Target, an archaeal TrmB family transcriptional regulator (possibly a single domain): MEINFKKLEKVLAEVLESEAASKIYLTVYRKRGLKSKDIARLTKLHPSTVRNCLYELCRQRVLHRKKNEEAKVGKNPYVYFATPPDTLIKRYIKRLESELDQLARLAGAKIEIRFKEERGC

Starting design, a 68-residue minibinder: MEEEKEEEGLTEEEKEKKRIREEIRELLKKVTAKVSKLVRKYNEAMGKDGADIALDEFLEASLTPPDQ

Structure prediction before any mutation:
């Protein structure tokens, strides 16, 4: 089984509503953990742009970070890790469901989305 | 003497609620199509057998009044 990262980047750009966020996320995902400097180098984005984007992606729980106990003075002490992409897709769909359900309640209705995951058949 | 109601039996309030429900139904149809397309593209990118997201049971939304 082979992942098509070009197609995945396009899908995640829609989910994350940002092409830069998708590029950063996939770079972290493929490398299984990266420091901010390495992310900037690999994505060719300015370090300040990467730093701001990483803050937002962590706030949204798209990435998460762990403190590097041996970080040098004056450097970002964190290593960033990617939330599984399946989780991002499911969260996005649930957010859409929630927004639609709020609108439906104004009309006296209810919306429900179900995922197929119960059996292994 | 009251006949079985067709269109003429609806009050103005009931007509407005029906119109709103139809508009929401159309919006839901568009969003469902968008979600189905997104999931299909994702599964294709991940090599369908490697993705755990399946929408075979992505159900049509029910416009059922909640108990108030």
């Amino acid at each position: 089984m082979e992942i098509n990262f070009k197609k995945l980047e396009k899908v995640l750009a829609e989910v994350l509503e940002s092409e830069a966020a998708s590029k950063i996320y996939l770079t972290v995902y493929r490398k299984r953990g990266l420091k901010s400097k390495d992310i900037a180098r690999l994505t060719k984005l300015h370090p300040s742009t990467v730093r701001n984007c990483l803050y937002e992606l962590c706030r949204q729980r798209v990435l998460h970070r762990k403190k590097n106990e041996e970080a040098k003075v004056g450097k970002n002490p964190y290593v960033y890790f990617a939330t599984p992409p399946d989780t991002l897709i499911k969260r996005y769909i649930k957010r859409l469901e929630s927004e639609l359900d709020q609108l439906a309640r104004l009309a006296g209705a209810k919306i429900e989305i179900r995922f197929k995951e119960e059996r292994g058949c | 003497m009251e006949e079985e109601k067709e269109e003429e039996g609806l009050t103005e309030e009931e007509k407005e609620k029906k119109r709103i429900r139809e508009e929401i139904r159309e919006l839901l149809k568009k969003v469902t199509a968008k979600v189905s397309k997104l999931v299909r593209k994702y599964n294709e990118a991940m090599g369908k057998d490697g993705a755990d997201i399946a929408l075979d049971e992505f159900l049509e939304a029910s416009l059922t009044p909640p108990d108030q």

The site was largely hydrophobic. The binder's second helix lay along target helices bearing L8, V11, V15, I89, Y92, I93 and L100, while its following loop and strand ran beside target residues 109 to 116. All structures and binding effects described here were computed, and none was measured. Each trial mutated the template, meaning the best binder so far.

## Trial 1

L38I and A45P changed the binder's helix, and E57Y its loop. L38 had packed against target V11, V15 and Y92, A45 had a backbone hydrogen bond to target N4, and E57 had grazed target R114. The variant ranked far lower. I38 kept the leucine's partners, but P45 lost the hydrogen bond. Proline fits helices poorly, making it a plausible culprit.

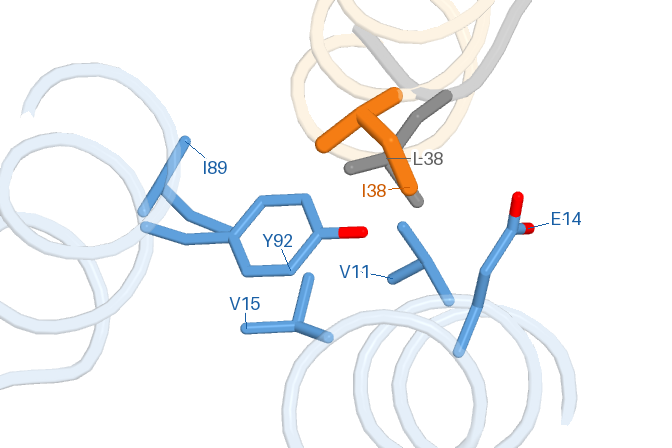
L38I beside target V11, V15 and Y92, with the old side chain gray, the new one orange and target residues blue. In every panel, a dashed line is a polar contact in that particular model; the discussion ignores those that don't recur across predictions.

## Trial 2

L38W came with D56S and L63V. L38 had sat against target V11, V15 and Y92, strand residue L63 against target A109, and D56 had no stable partner. This design also ranked far lower. W38 lost target Y92, and V63 shifted to target I111. Tryptophan may have fitted the leucine's space badly.

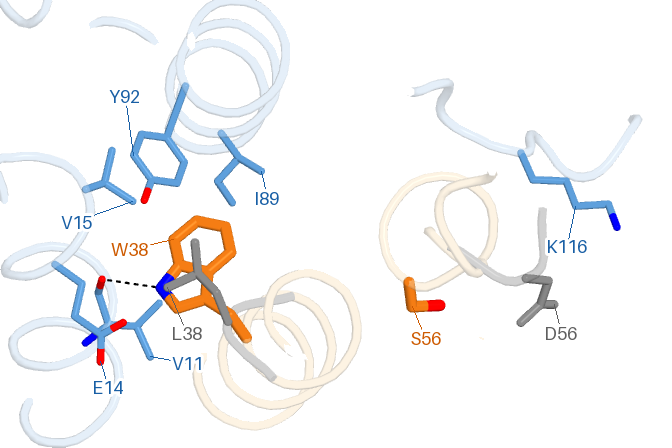
L38W and D56S, with target V11, V15, Y92 and K116.

## Trial 3

The mutations were K41F, G47N and I53R. K41 had brushed target V11, G47 had brushed target M1, and loop residue I53 had packed against target I89 and K90. The ranking hardly moved. F41 reached target K7 and N47 hydrogen-bonded to the target's M1 backbone, while R53 had no lasting contact. Gains and losses may have cancelled.

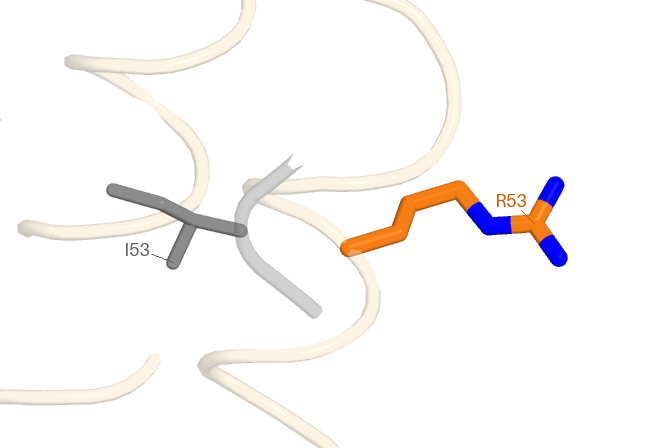
I53R, with the old binder laid onto the new pose and no target residue near enough to draw.

## Trial 4

K41R, I53F and F58K replaced residues that had touched target V11 (lightly), I89 and K90, and I113, respectively. The result ranked level with the template. R41 formed a salt bridge with target E14, F53 moved to target D86, and K58 only skimmed the target. The aromatic ring at 58 appeared dispensable.

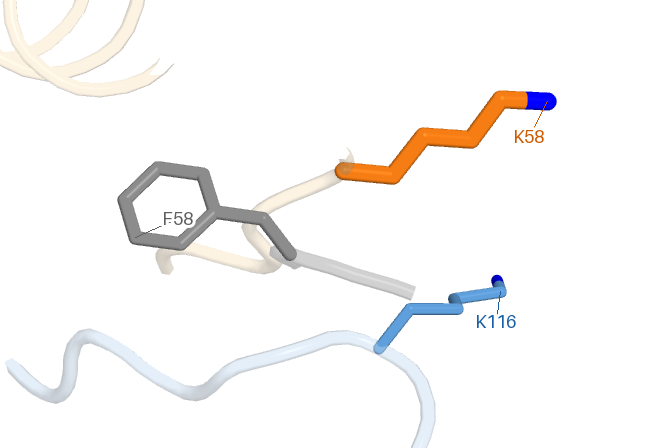
F58K near target K116, with the old binder laid onto the new pose.

## Trial 5

I24Y altered a helix residue resting on target A107, and A54V a loop residue resting on target K116. The rank was essentially unchanged. Y24 spread over target L103, A104 and I111, but binder L28 lost I111 and V54 made little contact. The larger ring seemed to redistribute packing without improving it.

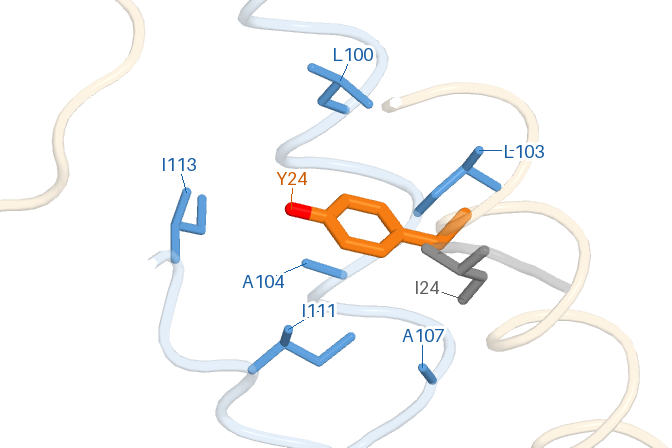
I24Y among target L103, A104, A107 and I111.

## Trial 6

R21Y, V35I and S62T were tried together. V35 had packed against target I93, while R21 had only grazed target A107, and S62 target residues 109 to 111. The design ranked higher and became the template. Y21 met target A109, I35 reached both I93 and L96, and T62 made a backbone hydrogen bond with target E112. Isoleucine's extra carbon probably filled hydrophobic space, and threonine favors strands, though neither was tested alone.

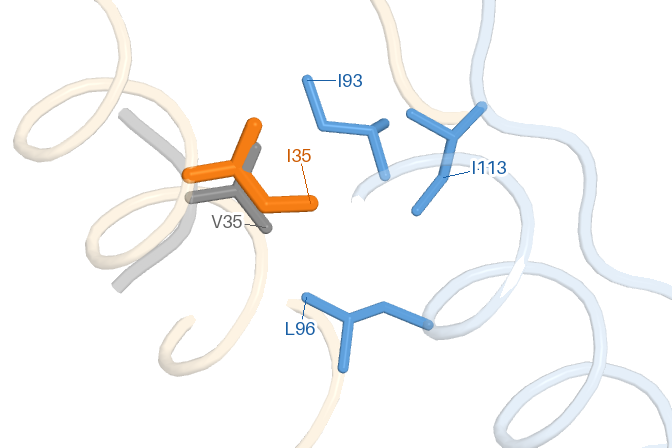
V35I beside target I93, L96 and I113.

## Trial 7

This trial combined K34S, Y42G, E60P and P66D. Y42 had packed against target L8, V11, P85, D86 and I89 and hydrogen-bonded to D86. E60 had paired with the target's R114 backbone, P66 had touched target G108, and K34 had made only glancing contacts. The variant ranked far lower, and its placement on the target was unreliable. Glycine may have loosened the helix, and proline lacks the backbone NH used in strand pairing.

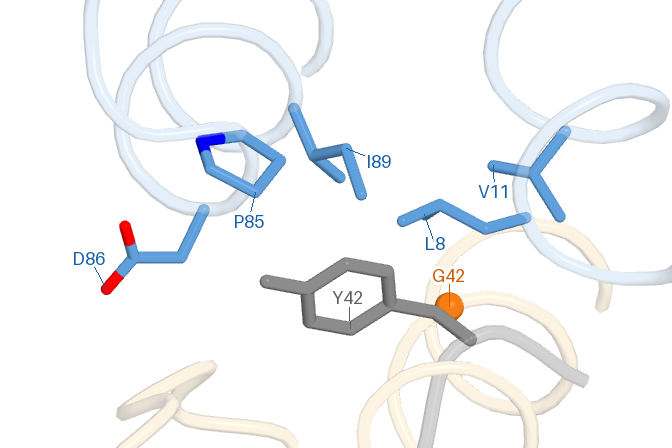
Y42G, with target L8, V11, P85, D86 and I89.

## Trial 8

K48N changed a loop residue that grazed target M1, and T64L a strand residue bonded to the target's K110 backbone. The pair ranked lower. N48 still grazed M1, and L64 kept the bond and added packing against K110, so the contacts did not explain the drop.

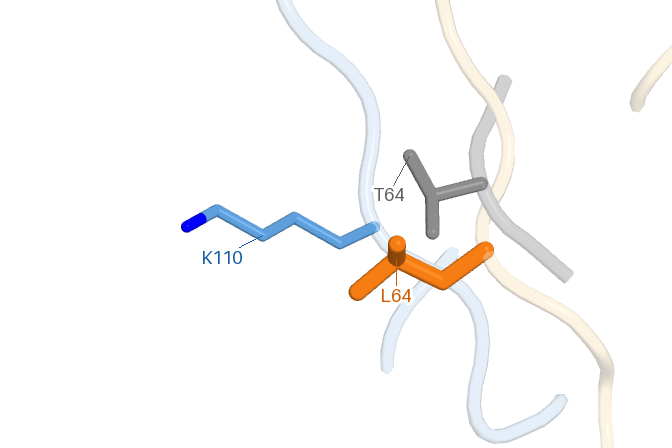
T64L next to target K110.

## Trial 9

I24L, L38F, A45F and E60D all fell within the interface. I24 had touched target L103 and A104; L38, target V11, V15 and Y92; A45, target N4, K7 and L8; and E60, target R114 and K116. The design ranked far lower, with no dependable binding arrangement. Phenylalanines at 38 and 45 may have crowded the target's helices.

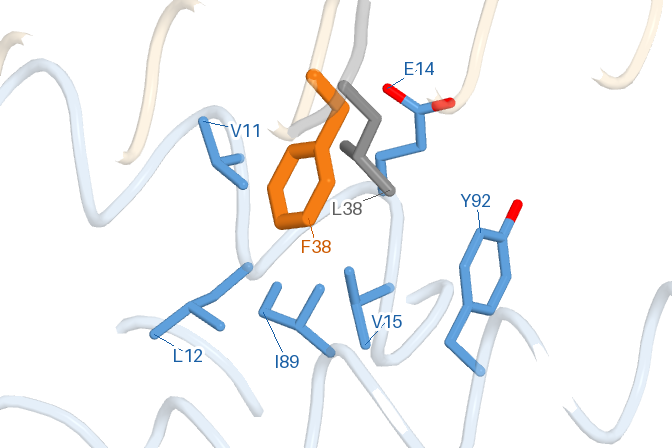
L38F laid onto the template's pose, with target V11, V15, I89 and Y92.

## Trial 10

Next came E23V, V31T, Y42A and F58E. E23 had no stable partner, V31 had touched target L96 and L100, Y42 had sat between target L8 and I89 and bonded to D86, and F58 had paired with the target's K116 backbone. The ranking stayed about level. T31 kept its partners and E58 its backbone bond, but A42 made little contact. Despite its broad footprint, Y42 was apparently not essential, so its loss alone was unlikely to explain trial 7.

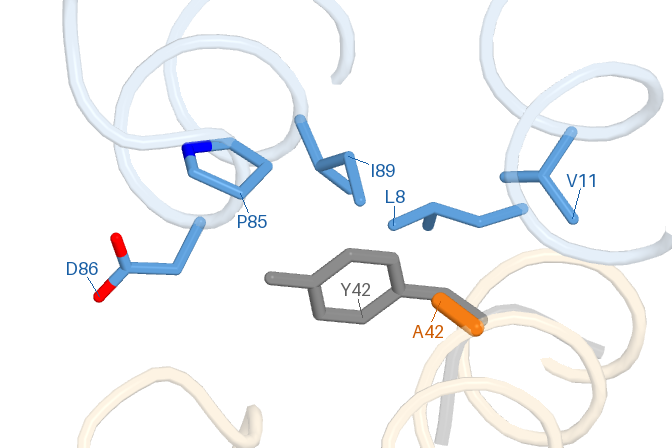
Y42A, with target L8, V11, P85, D86 and I89.

## Trial 11

V31F, L38V and L55W changed the sizes of hydrophobic residues. V31 had contacted target L96 and L100; L38, target V11, V15 and Y92; and L55, target K90 and F115. This combination ranked lower. F31 retained only L100, V38 only Y92, and W55 moved to target I89. Each lost partners, suggesting that shape mattered as well as hydrophobicity.

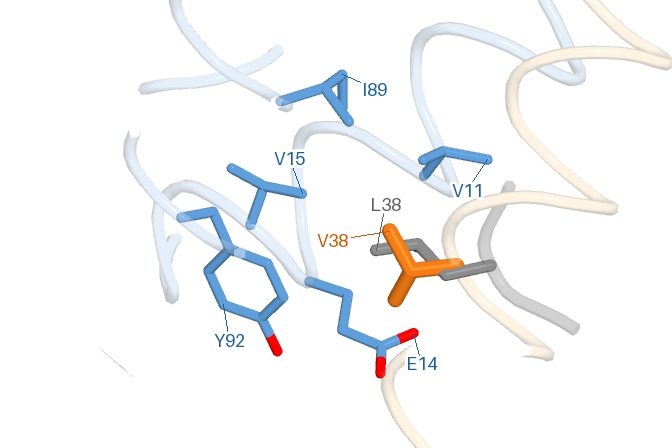
L38V beside target V11, V15 and Y92.

## Trial 12

Y21R restored the original arginine, alongside I24L, P65V and D67E. Y21 had touched target A109, I24 target L103 and A104, and P65 had skimmed target G108 and A109; D67 had no lasting contact. The variant ranked higher and was carried forward. R21 hydrogen-bonded to the target's A107 backbone, while the other positions kept their previous contacts. That bond and leucine's preference for helices may both have helped.

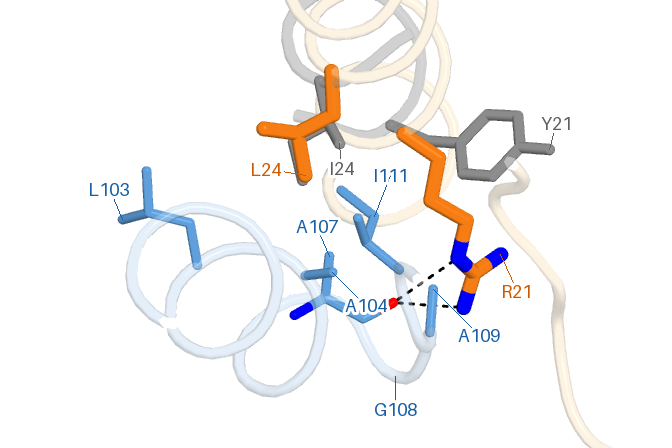
I24L and Y21R, with target L103, A104, A107 and A109.

## Trial 13

I35V was combined with D49M and V65H. I35 had packed against target I93 and L96, D49 had brushed target M1 and E2, and V65 target G108 and A109. The design ranked lower. M49 and H65 settled against target M1 and A109, respectively, but V35 lost L96. Mirroring trial 6, this supported a role for isoleucine's extra reach.

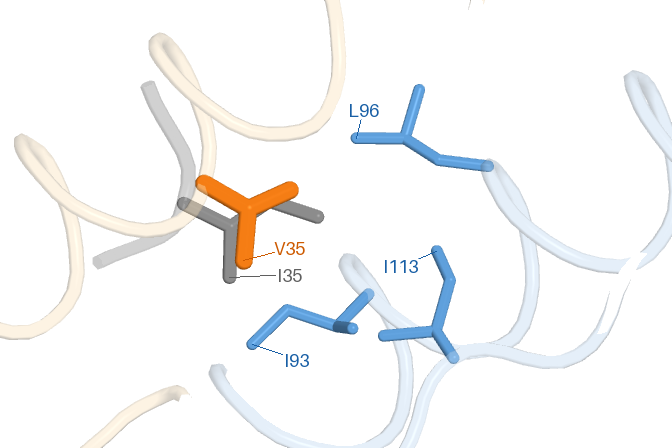
I35V beside target I93, L96 and I113.

## Trial 14

The set was R21H, I35W, L38I and E60D. R21 had bonded to target A107, I35 had touched target I93 and L96, L38 target V11, E14, V15 and Y92, and E60 had paired with target R114. It ranked far lower. H21 and D60 kept their hydrogen bonds. W35 traded L96 for target E97, L100 and I113, while I38 lost V11 and V15. Binder K17 and I20 also left target A107, so tryptophan may have wedged the helix out of position.

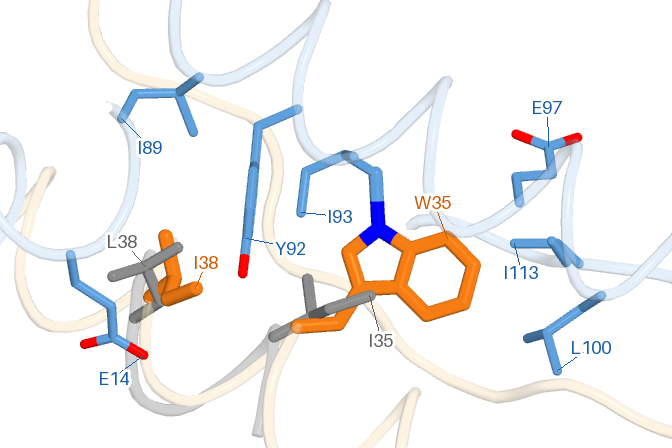
L38I and I35W, with target Y92, I93, E97, L100 and I113.

## Trial 15

L24M, L38P, K41D and L63F were introduced. L24 had rested on target L103 and A104, L38 on target V11, E14, V15 and Y92, and L63 on target A109 and I111; K41 had grazed target V11. The variant ranked far lower and could not be placed reliably. Proline probably disrupted the helix, and D41 may have repelled target E14.

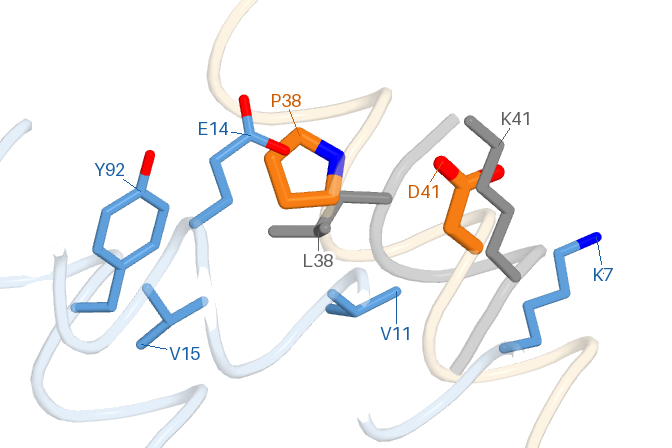
L38P and K41D, with target K7, V11, E14, V15 and Y92.

## Trial 16

D56P changed a loop residue lying against target F115, and L63F the strand residue against target A109 and I111. Together they ranked higher, giving a new template. Both kept the same partners. Proline may have stiffened the loop, and phenylalanine may have covered the hydrophobic patch more fully. L63F was therefore unlikely to explain trial 15.

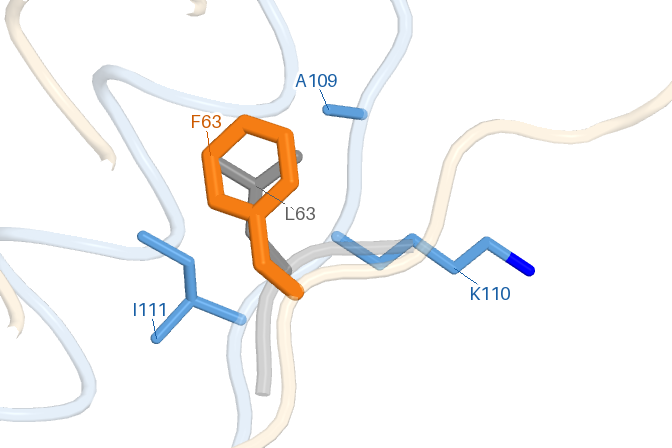
L63F beside target A109, K110 and I111.

## Trial 17

I53F and E60D followed. I53 had packed against target P85 and D86, and E60 had paired with the target's R114 backbone. The result ranked lower. F53 added target P84 and D60 a salt bridge with R114, but binder L28, L38 and L55 each lost a hydrophobic partner. I53F had appeared in the neutral trial 4, so suspicion fell more on aspartate, a poor strand former.

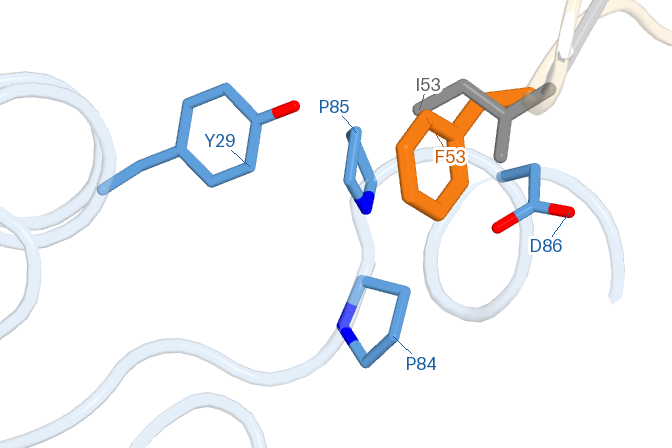
I53F beside target Y29, P84, P85 and D86.

## Trial 18

L24A, D49F and I53K replaced residues that had touched target L103 and A104, M1 and E2, and P85 and D86, respectively. This design ranked lower. A24 lost A104, F49 lost the backbone bond to M1, and K53 only grazed D86. The binder's loop also lost its bond to target K116. Thinner packing and a looser loop were plausible causes.

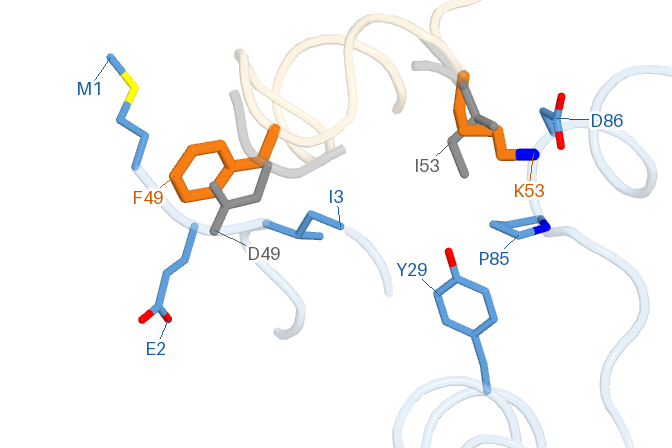
D49F and I53K, with target M1, E2, P85 and D86.

## The best design and what the target favors

The design from trial 16 was the best overall, ranking far higher than the start with a confidently predicted interface. It carried I24L, V35I, D56P, S62T, L63F, P65V and D67E.

Final sequence: MEEEKEEEGLTEEEKEKKRIREELRELLKKVTAKISKLVRKYNEAMGKDGADIALPEFLEATFTVPEQ

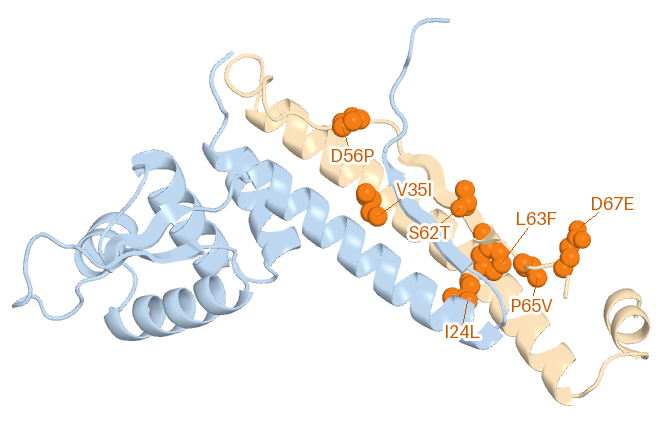
The final complex, with the target pale blue, the binder pale orange and side chains that differ from the start as orange spheres.

The predictions favored a helix presenting medium-sized aliphatic side chains: binder L24 against target L103 and A104, L27 and V31 against target L100, L28 against target I111 and I113, I35 against target I93 and L96, and L38 against target V11, V15 and Y92. Every variant that replaced L38 ranked lower, although each carried other mutations. Binder R21 bonded to the target's A107 backbone at one end, and a small A45 fitted against target K7 and L8 at the other.

They also favored a binder strand pairing with the target's backbone, through E60 with R114, T62 with E112 and T64 with K110. Binder F63 covered target A109 and I111, while L55 and P56 lay against target F115. Binder positions 41, 42 and 58 appeared more tolerant.

The changes to avoid, on these predictions, were proline or glycine within the contact helix, aromatic bulk at binder positions 31, 35, 38 and 45, alanine at 24, and aspartate or proline at 60. Because mutations always came in groups, these individual preferences remained inferences.